# Mutations in a minibinder against an Acidimicrobiia Dabb family protein

The target was a Dabb family protein from an Acidimicrobiia bacterium.

Target sequence: MIRHVVMFKFRDDADEAQRQAVHDAVATMPEATGVTEAYAIGPDLGLAEGNFDFAVVGDFADQEAYLTYRDHPEHKRIVFDIIRPAITDRAAIQFEIP

Starting binder: GHYAEIFERYLDRILSNPELSEDEVFALAAEAQREAREELARRAPSMSPEEAAREDEEIIEERSRMLDPIARRLGIPLDV

Backbone model:
């Protein structure tokens, strides 16, 4: 199984409506793509300084499922039209889990 | 296909103009999709609903295909 982990920081001028629009768009990915196993997303809790602002954790049966998610037209749409204009930084990793 | 030519024209403008800002690049990409959907709207009355749906899926696929070279040019990762 593949675990995909992404974190990003919102732009300083991204208001609550724009942040909610990003959250809502990412939340559509399990149903729209049909290739996720576990999928958990949400804003940072503010428990430490220097944290990223938002996280996406997704599990996929194999590499083919992950690539189907990544390359999915709806995923590309939300990345380029909704997420990209709202963020300044991102970090991502994909790693194998049992 | 007809929609492919629309997207190719806009992609050629984007790739031929390295001075365009990221916002300007994505504004042109949005114009490509709008032009393609306007063309579908003009043709849709002469189509079955099933034909119109297939052409809308083609437009979605062409938009998605256009974004790959844009992402490479701008250094935008797809794994978000």
């Amino acid at each position: 199984m593949i675990r995909h982990v992404v974190m990003f920081k919102f732009r300083d001028d991204a208001d609550e409506a724009q942040r909610q629009a990003v959250h809502d768009a990412v939340a559509t990915m399990p149903e729209a793509t049909g290739v996720t196993e576990a999928y958990a997303i949400g804003p940072d809790l503010g428990l430490a300084e220097g944290n990223f602002d938002f996280a996406v954790v997704g599990d996929f049966a194999d590499q083919e499922a992950y690539l189907t998610y990544r390359d999915h037209p709806e995923h590309k749409r939300i990345v380029f039209d909704i997420i990209r204009p709202a963020i300044t930084d991102r970090a991502a990793i994909q790693f194998e889990i049992p | 296909g007809h929609y492919a030519e629309i997207f190719e024209r806009y992609l050629d403008r984007i790739l031929s103009n390295p001075e365009l800002s990221e916002d300007e690049v994505f504004a042109l990409a949005a114009e490509a999709q709008r032009e393609a959907r306007e063309e579908l709207a003009r043709r849709a009355p002469s189509m079955s609903p099933e034909e119109a749906a297939r052409e809308d899926e083609e437009i979605i696929e062409e938009r998605s295909r256009m974004l790959d070279p844009i992402a490479r040019r701008l250094g935008i990762p797809l794994d978000v």

All structures here were predicted, and each change in binding reflects a model's score for the interface rather than a measurement.

## R63F

Arg63, in the binder's third helix, formed a salt bridge with target Asp81. Its mutation to phenylalanine was predicted to destabilize the complex, and the starting sequence remained the working design. The variant could not be placed on the target with confidence. Phenylalanine has neither a charge nor a hydrogen-bond donor, so it probably left Asp81 without a partner.

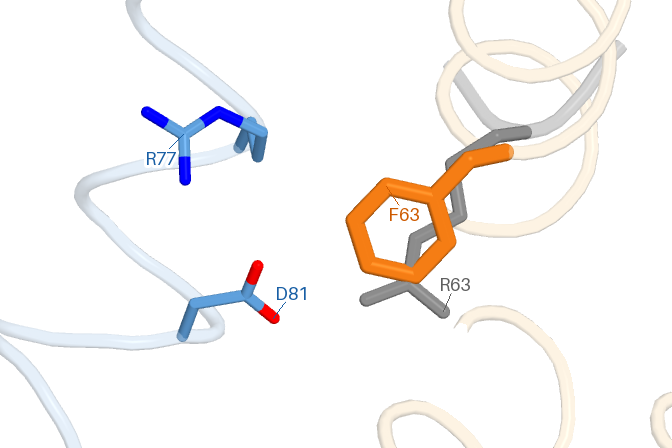
R63F near target Arg77 and Asp81, with the old side chain in gray, the new one in orange and target residues in blue. Each close-up shows one of several predicted models, with close polar atoms joined by dashes; only those that persist from model to model count as bonds in the text.

## F26Y/R63Y

This variant put tyrosine in place of both Arg63, the partner of Asp81, and Phe26, which lay in the second helix against target Phe80 and Arg84. It was superior by the score and became the working design.

Tyr26 kept the old contacts and added target Pro85, while Tyr63 packed against target Arg77 and Asp81 and hydrogen-bonded to the latter. Elsewhere, binder Asp23 paired with Arg11, Ala29 met Phe80 and Gln33 bonded to Asp81, while binder Glu22 and Ala71 lost their contacts. Tyrosine's mix of ring and hydroxyl plausibly suited this partly polar surface, though neither mutation could be credited alone.

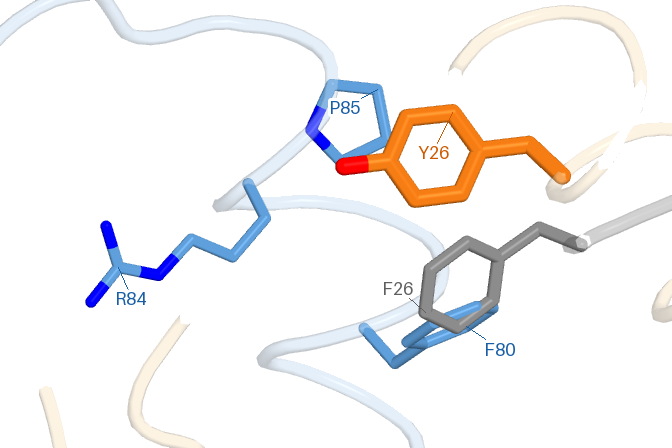
F26Y with target Phe80, Arg84 and Pro85.

## Y63E

Binder Tyr63, which touched Arg77 and bonded to Asp81, was changed to glutamate. The calculation strongly disfavored this variant, and tyrosine stayed. No reliable binding arrangement emerged. A carboxylate would likely repel Asp81, and the results at this position suggested a need for a hydrogen-bond donor, which arginine and tyrosine both supply.

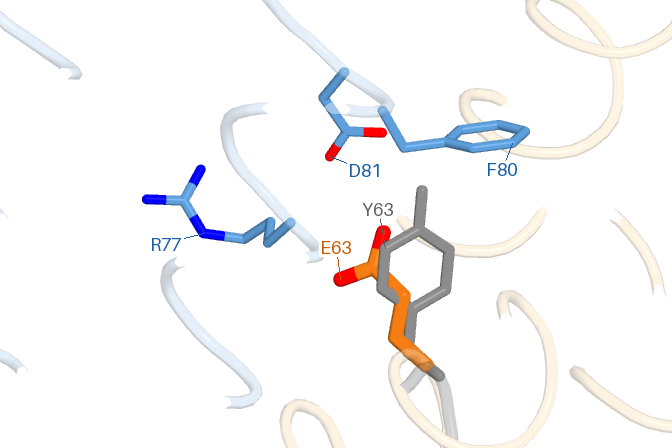
Y63E beside target Arg77, Phe80 and Asp81.

## E61D/L78K

Binder Glu61, in the third helix, had no consistent target contact. Leu78, in the binder's C-terminal loop, packed against target Lys76 and Phe80 and made a backbone hydrogen bond to His75. With aspartate and lysine in their places, the modelled interaction got weaker, and both mutations were dropped.

Asp61 only grazed target Pro73. Lys78 gave up the leucine's contacts and lay against target Arg70, bringing two positive charges together. That repulsion and the lost hydrophobic packing were the likelier causes, although the mutations were not tested separately.

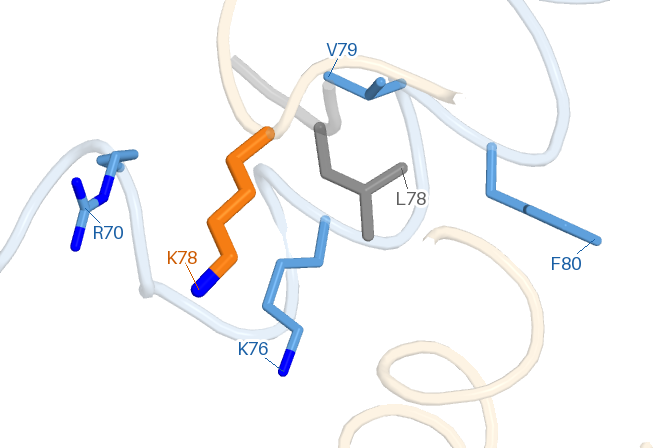
L78K among target Arg70, Lys76, Val79 and Phe80.

## Y26W

Tryptophan replaced binder Tyr26, which rested on target Phe80, Arg84 and Pro85. The mutation was predicted to be highly damaging and was discarded. The model found no convincing placement for the binder, perhaps because the double ring was too bulky for a site that accepted phenylalanine and tyrosine.

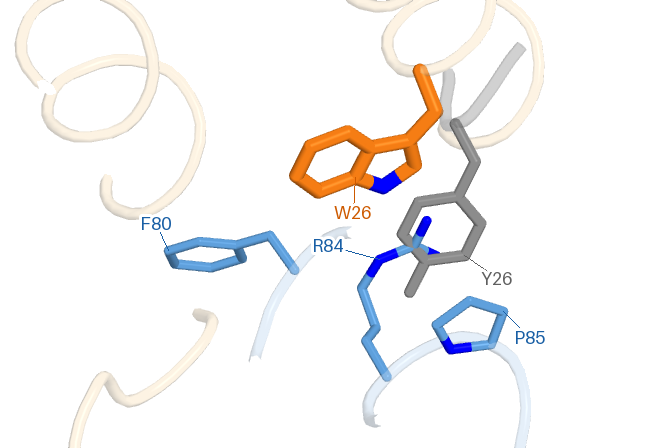
Y26W with target Phe80, Arg84 and Pro85.

## D68N

Asp68, in the binder's third helix, made a salt bridge with target Lys76. The asparagine variant was inferior by the score, so aspartate was retained. Asn68 still hydrogen-bonded to Lys76. Since the two side chains are nearly alike in shape, the missing negative charge probably accounted for the loss.

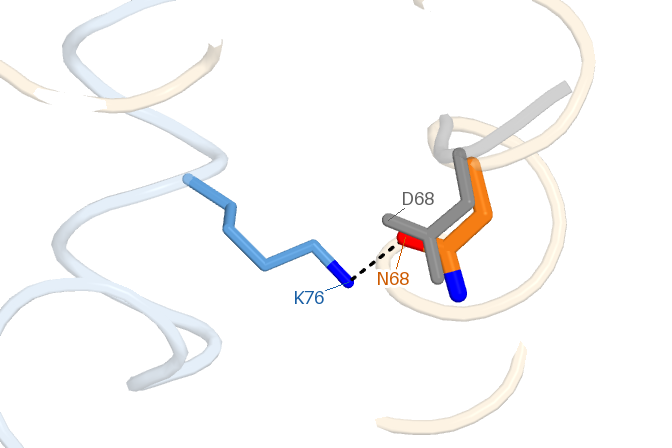
D68N facing target Lys76.

## R34Q

Arg34, in the binder's second helix, had no lasting contact with the target. Glutamine was predicted to be tolerated there, with no real gain, and was not adopted. It too stayed clear of the target, which likely explained the indifference. A hydrogen bond from binder Asp79 to target Tyr66 disappeared at no evident cost.

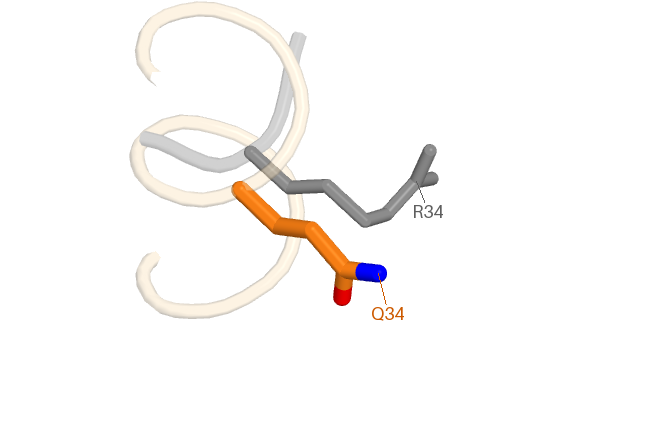
R34Q, with no target residue near enough to be drawn.

## I70V

Binder Ile70, in the third helix, packed against target Phe80 and was shortened to valine. The modelled interaction was essentially unchanged, and the working design kept isoleucine. Val70 still reached Phe80, suggesting that the extra carbon contributed little. The bond from binder Asp79 to Tyr66 was again absent.

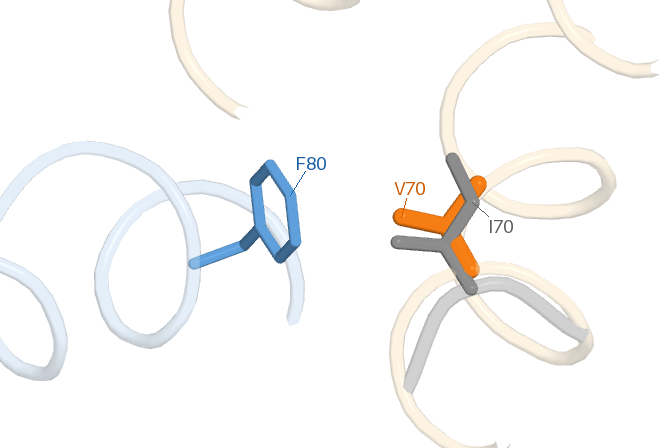
I70V next to target Phe80.

## P77F

Pro77, in the binder's C-terminal loop, touched target Arg90 and made a backbone hydrogen bond to Arg84. Phenylalanine here was predicted to stabilize the complex and was carried forward.

Phe77 kept the backbone bond but lost the Arg90 contact. Further along the loop, Asp79 gained packing against target His75 and Val80 a backbone bond to target His4, while Leu78 lost its bond to His75. The benefit may have come from freeing the loop of proline's constraint, as the new ring added no packing of its own.

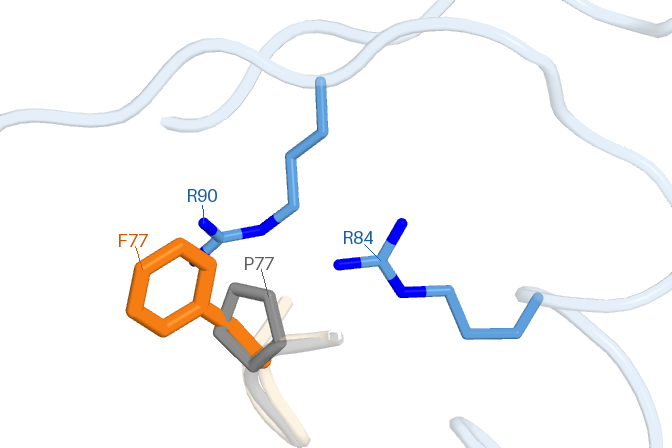
P77F near target Arg84 and Arg90.

## I76V/D79E

Two binder loop residues changed together. Ile76, which packed against target Arg84, became valine. Asp79 became glutamate; it had hydrogen-bonded to target Tyr66, touched Arg70 and His75, and held Arg90 through a salt bridge and a backbone bond. The calculation disfavored the pair, and neither was kept.

Val76 still met Arg84, and Glu79 preserved everything except the His75 contact. Binder Phe77 lost its bond to Arg84, and Leu78 came off target Val79, though it regained its bond to His75. Altered side-chain lengths may have shifted the loop, but either mutation could have been responsible.

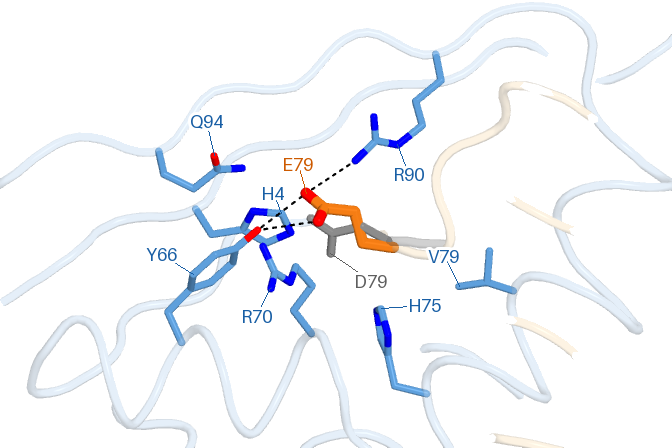
D79E surrounded by target residues including Tyr66, Arg70, His75 and Arg90.

## I76L

Binder Ile76, lying against Arg84, was next changed alone to leucine. The modelled interaction weakened, so isoleucine remained. Leu76 still touched Arg84, and binder Glu22 and Tyr26 formed new bonds to it. However, the loop lost the Phe77 backbone bond to Arg84 and the packing of Leu78 on Val79 and Asp79 on His75. Isoleucine's particular shape seemed to help seat its neighbors.

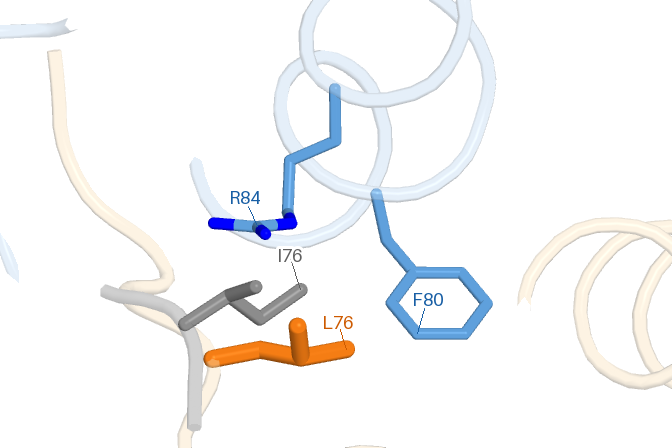
I76L with target Phe80 and Arg84.

## L74I

Leu74, in the binder's third helix, only brushed target Phe80. Isoleucine was neither favored nor disfavored by the calculation and was not taken up. Its contact was equally marginal, consistent with a peripheral position. The Phe77 backbone bond to Arg84 vanished here too, so that bond alone was unlikely to explain the losses in the variants at position 76.

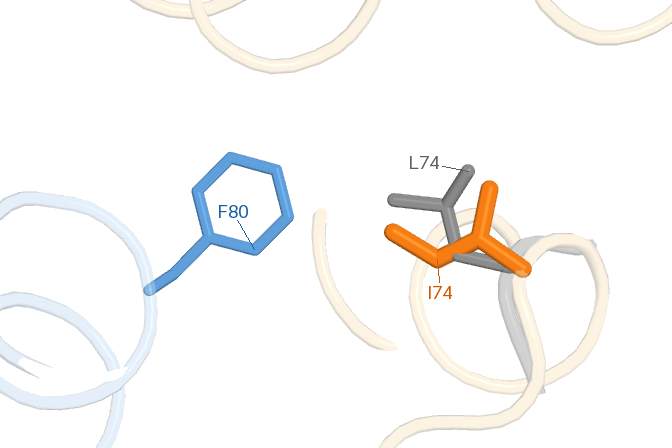
L74I near target Phe80.

## I60L

Ile60, in the binder's third helix, packed against target Pro73. Mutation to leucine was predicted to be advantageous, and this variant became the working design. Leu60 kept Pro73 and also reached target Glu74 and Arg77. Leucine branches farther from the backbone, which probably let it cover more of the target helix, and it also tends to suit helices better than isoleucine.

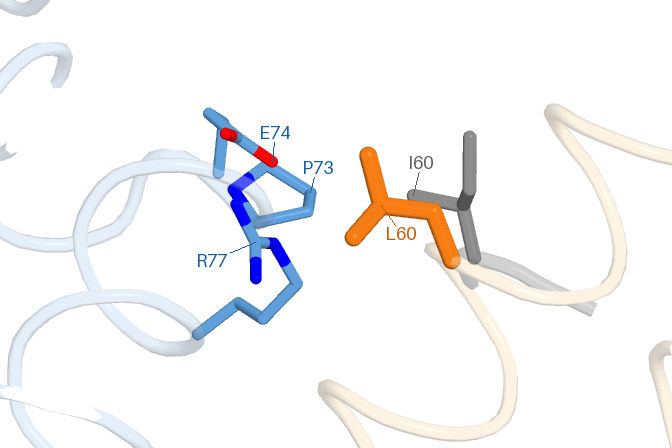
I60L against target Pro73, Glu74 and Arg77.

## F77V

In the working design, binder Phe77 made only glancing contact with target Val79, Arg84 and Arg90. The valine variant proved superior by the score and was adopted.

Val77 restored the backbone bond to Arg84 and packed against Arg90. Binder Asp79 gained a hydrogen bond to His75, while Leu67 lost contact with target Lys76. Valine may have combined proline's compactness with a less restricted backbone, fitting better than either predecessor.

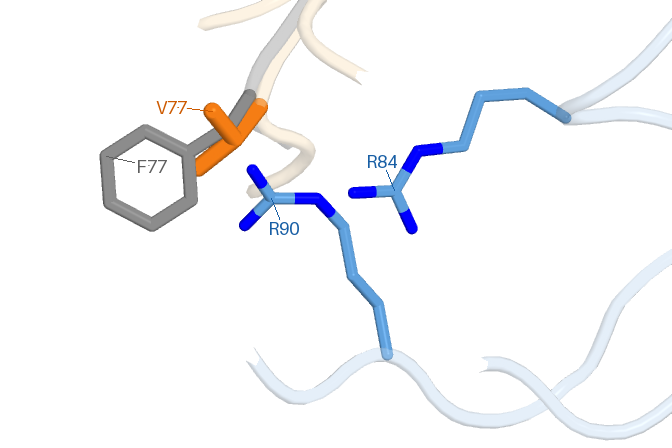
F77V with target Arg84 and Arg90.

## S64Y

Ser64, in the binder's third helix, sat against target Pro73 and hydrogen-bonded to Lys76 through both backbone and side chain. Tyrosine at this position was predicted to destabilize the complex severely and was rejected. The variant had no dependable bound structure, presumably because the ring could not fit where the helices approached so closely.

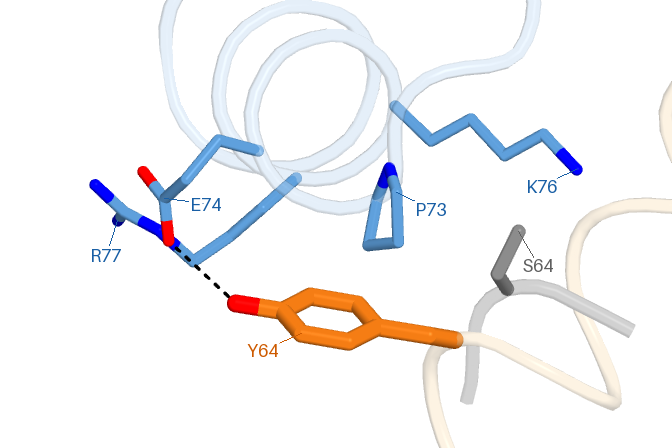
S64Y by target Pro73, Glu74, Lys76 and Arg77.

## S64Q

The same serine, with its Pro73 contact and bonds to Lys76, was changed to glutamine. The modelled interaction became much weaker, and serine stayed. Gln64 touched Pro73 but made no bond to Lys76. Binder Leu60 also lost Pro73 and Glu74, and Gln33 lost Asp81. As with tyrosine, size seemed to be the problem, with a longer side chain likely prying the helices apart.

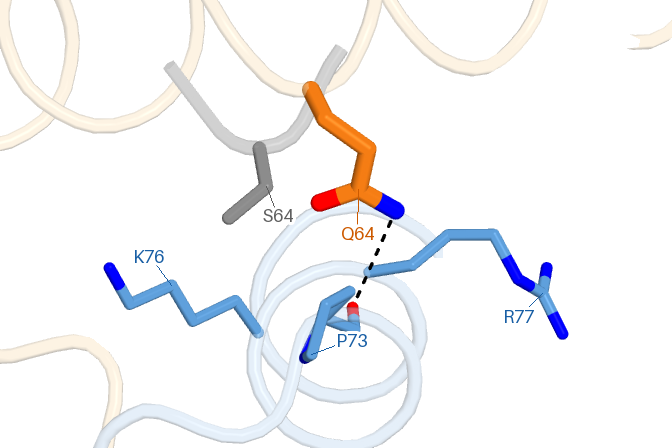
S64Q near target Pro73, Lys76 and Arg77.

## L67H

Leu67, in the binder's third helix, packed against target Phe80. The histidine variant was far inferior by the score and was set aside. His67 touched Phe80 and Arg77, but binder Leu60 and Gln33 lost the same contacts as in S64Q. A rigid, polar ring probably fitted this hydrophobic spot poorly and displaced the helix.

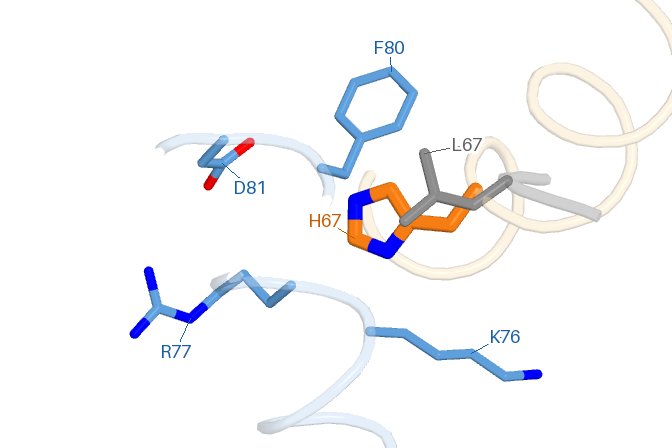
L67H among target Lys76, Arg77, Phe80 and Asp81.

## Y26L

Binder Tyr26, in contact with Phe80, Arg84 and Pro85, was mutated to leucine. This was predicted to be damaging, and tyrosine was retained. Leu26 kept Phe80 and Arg84 but missed Pro85. Binder Ala29 came off Phe80, and the loop lost the bonds from Val77 to Arg84 and Asp79 to His75. With leucine apparently too short and tryptophan too large, a single aromatic ring seemed the best fit.

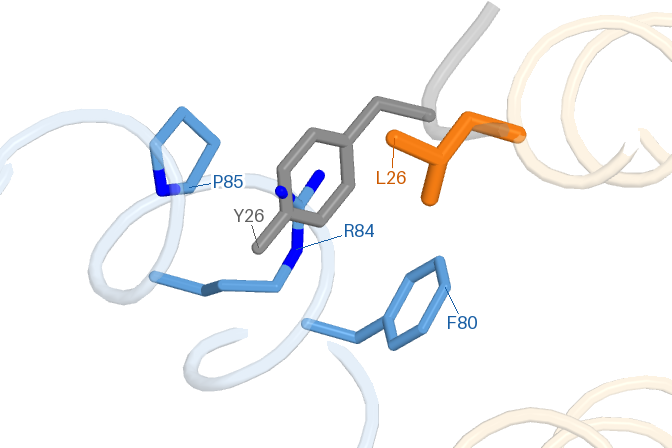
Y26L with target Phe80, Arg84 and Pro85.

## The final design

The best design carried F26Y/I60L/R63Y/P77V. It was far superior to the starting binder by the score, and its interface was predicted with confidence.

Final binder: GHYAEIFERYLDRILSNPELSEDEVYALAAEAQREAREELARRAPSMSPEEAAREDEEILEEYSRMLDPIARRLGIVLDV

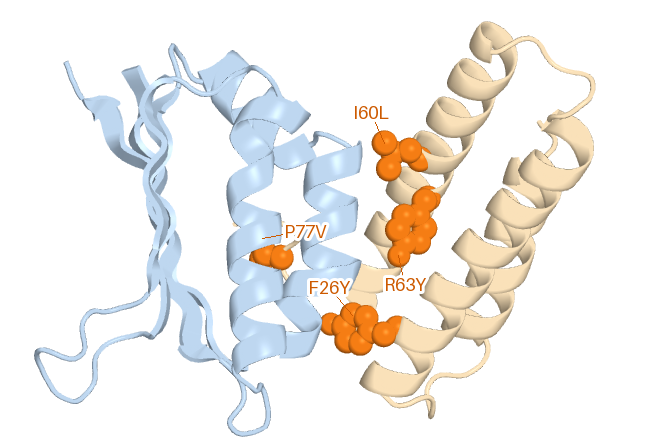
The final complex, with the target in pale blue, the binder in pale orange and side chains that differ from the start as orange spheres.

## What the predictions favored against this target

The interface centered on the target's helical stretch from Pro73 to Pro85. Target Phe80 was surrounded by binder Tyr26, Ala29, Leu67, Ile70, Ile76 and Leu78, and the predictions favored keeping this cluster largely hydrophobic. Along the binder helices, they favored a single aromatic ring at 26, leucine at 60 and 67, and a small serine at 64. Polar target residues called for matching partners: a hydrogen-bond donor such as Tyr63 for Asp81, and a negative charge at 68 for Lys76.

In the binder loop, the preferred combination was isoleucine at 76, a compact valine at 77, leucine at 78 and aspartate at 79 facing target Arg90, although the last two were only changed alongside other mutations. The mutations tried at 34, 70 and 74 made little difference.

The predictions argued most strongly against bulk at 64, tryptophan at 26, histidine at 67 and an acid facing Asp81. Phenylalanine at 63, leucine at 26 or 76 and, less certainly, a positive charge near target Arg70 were also best avoided.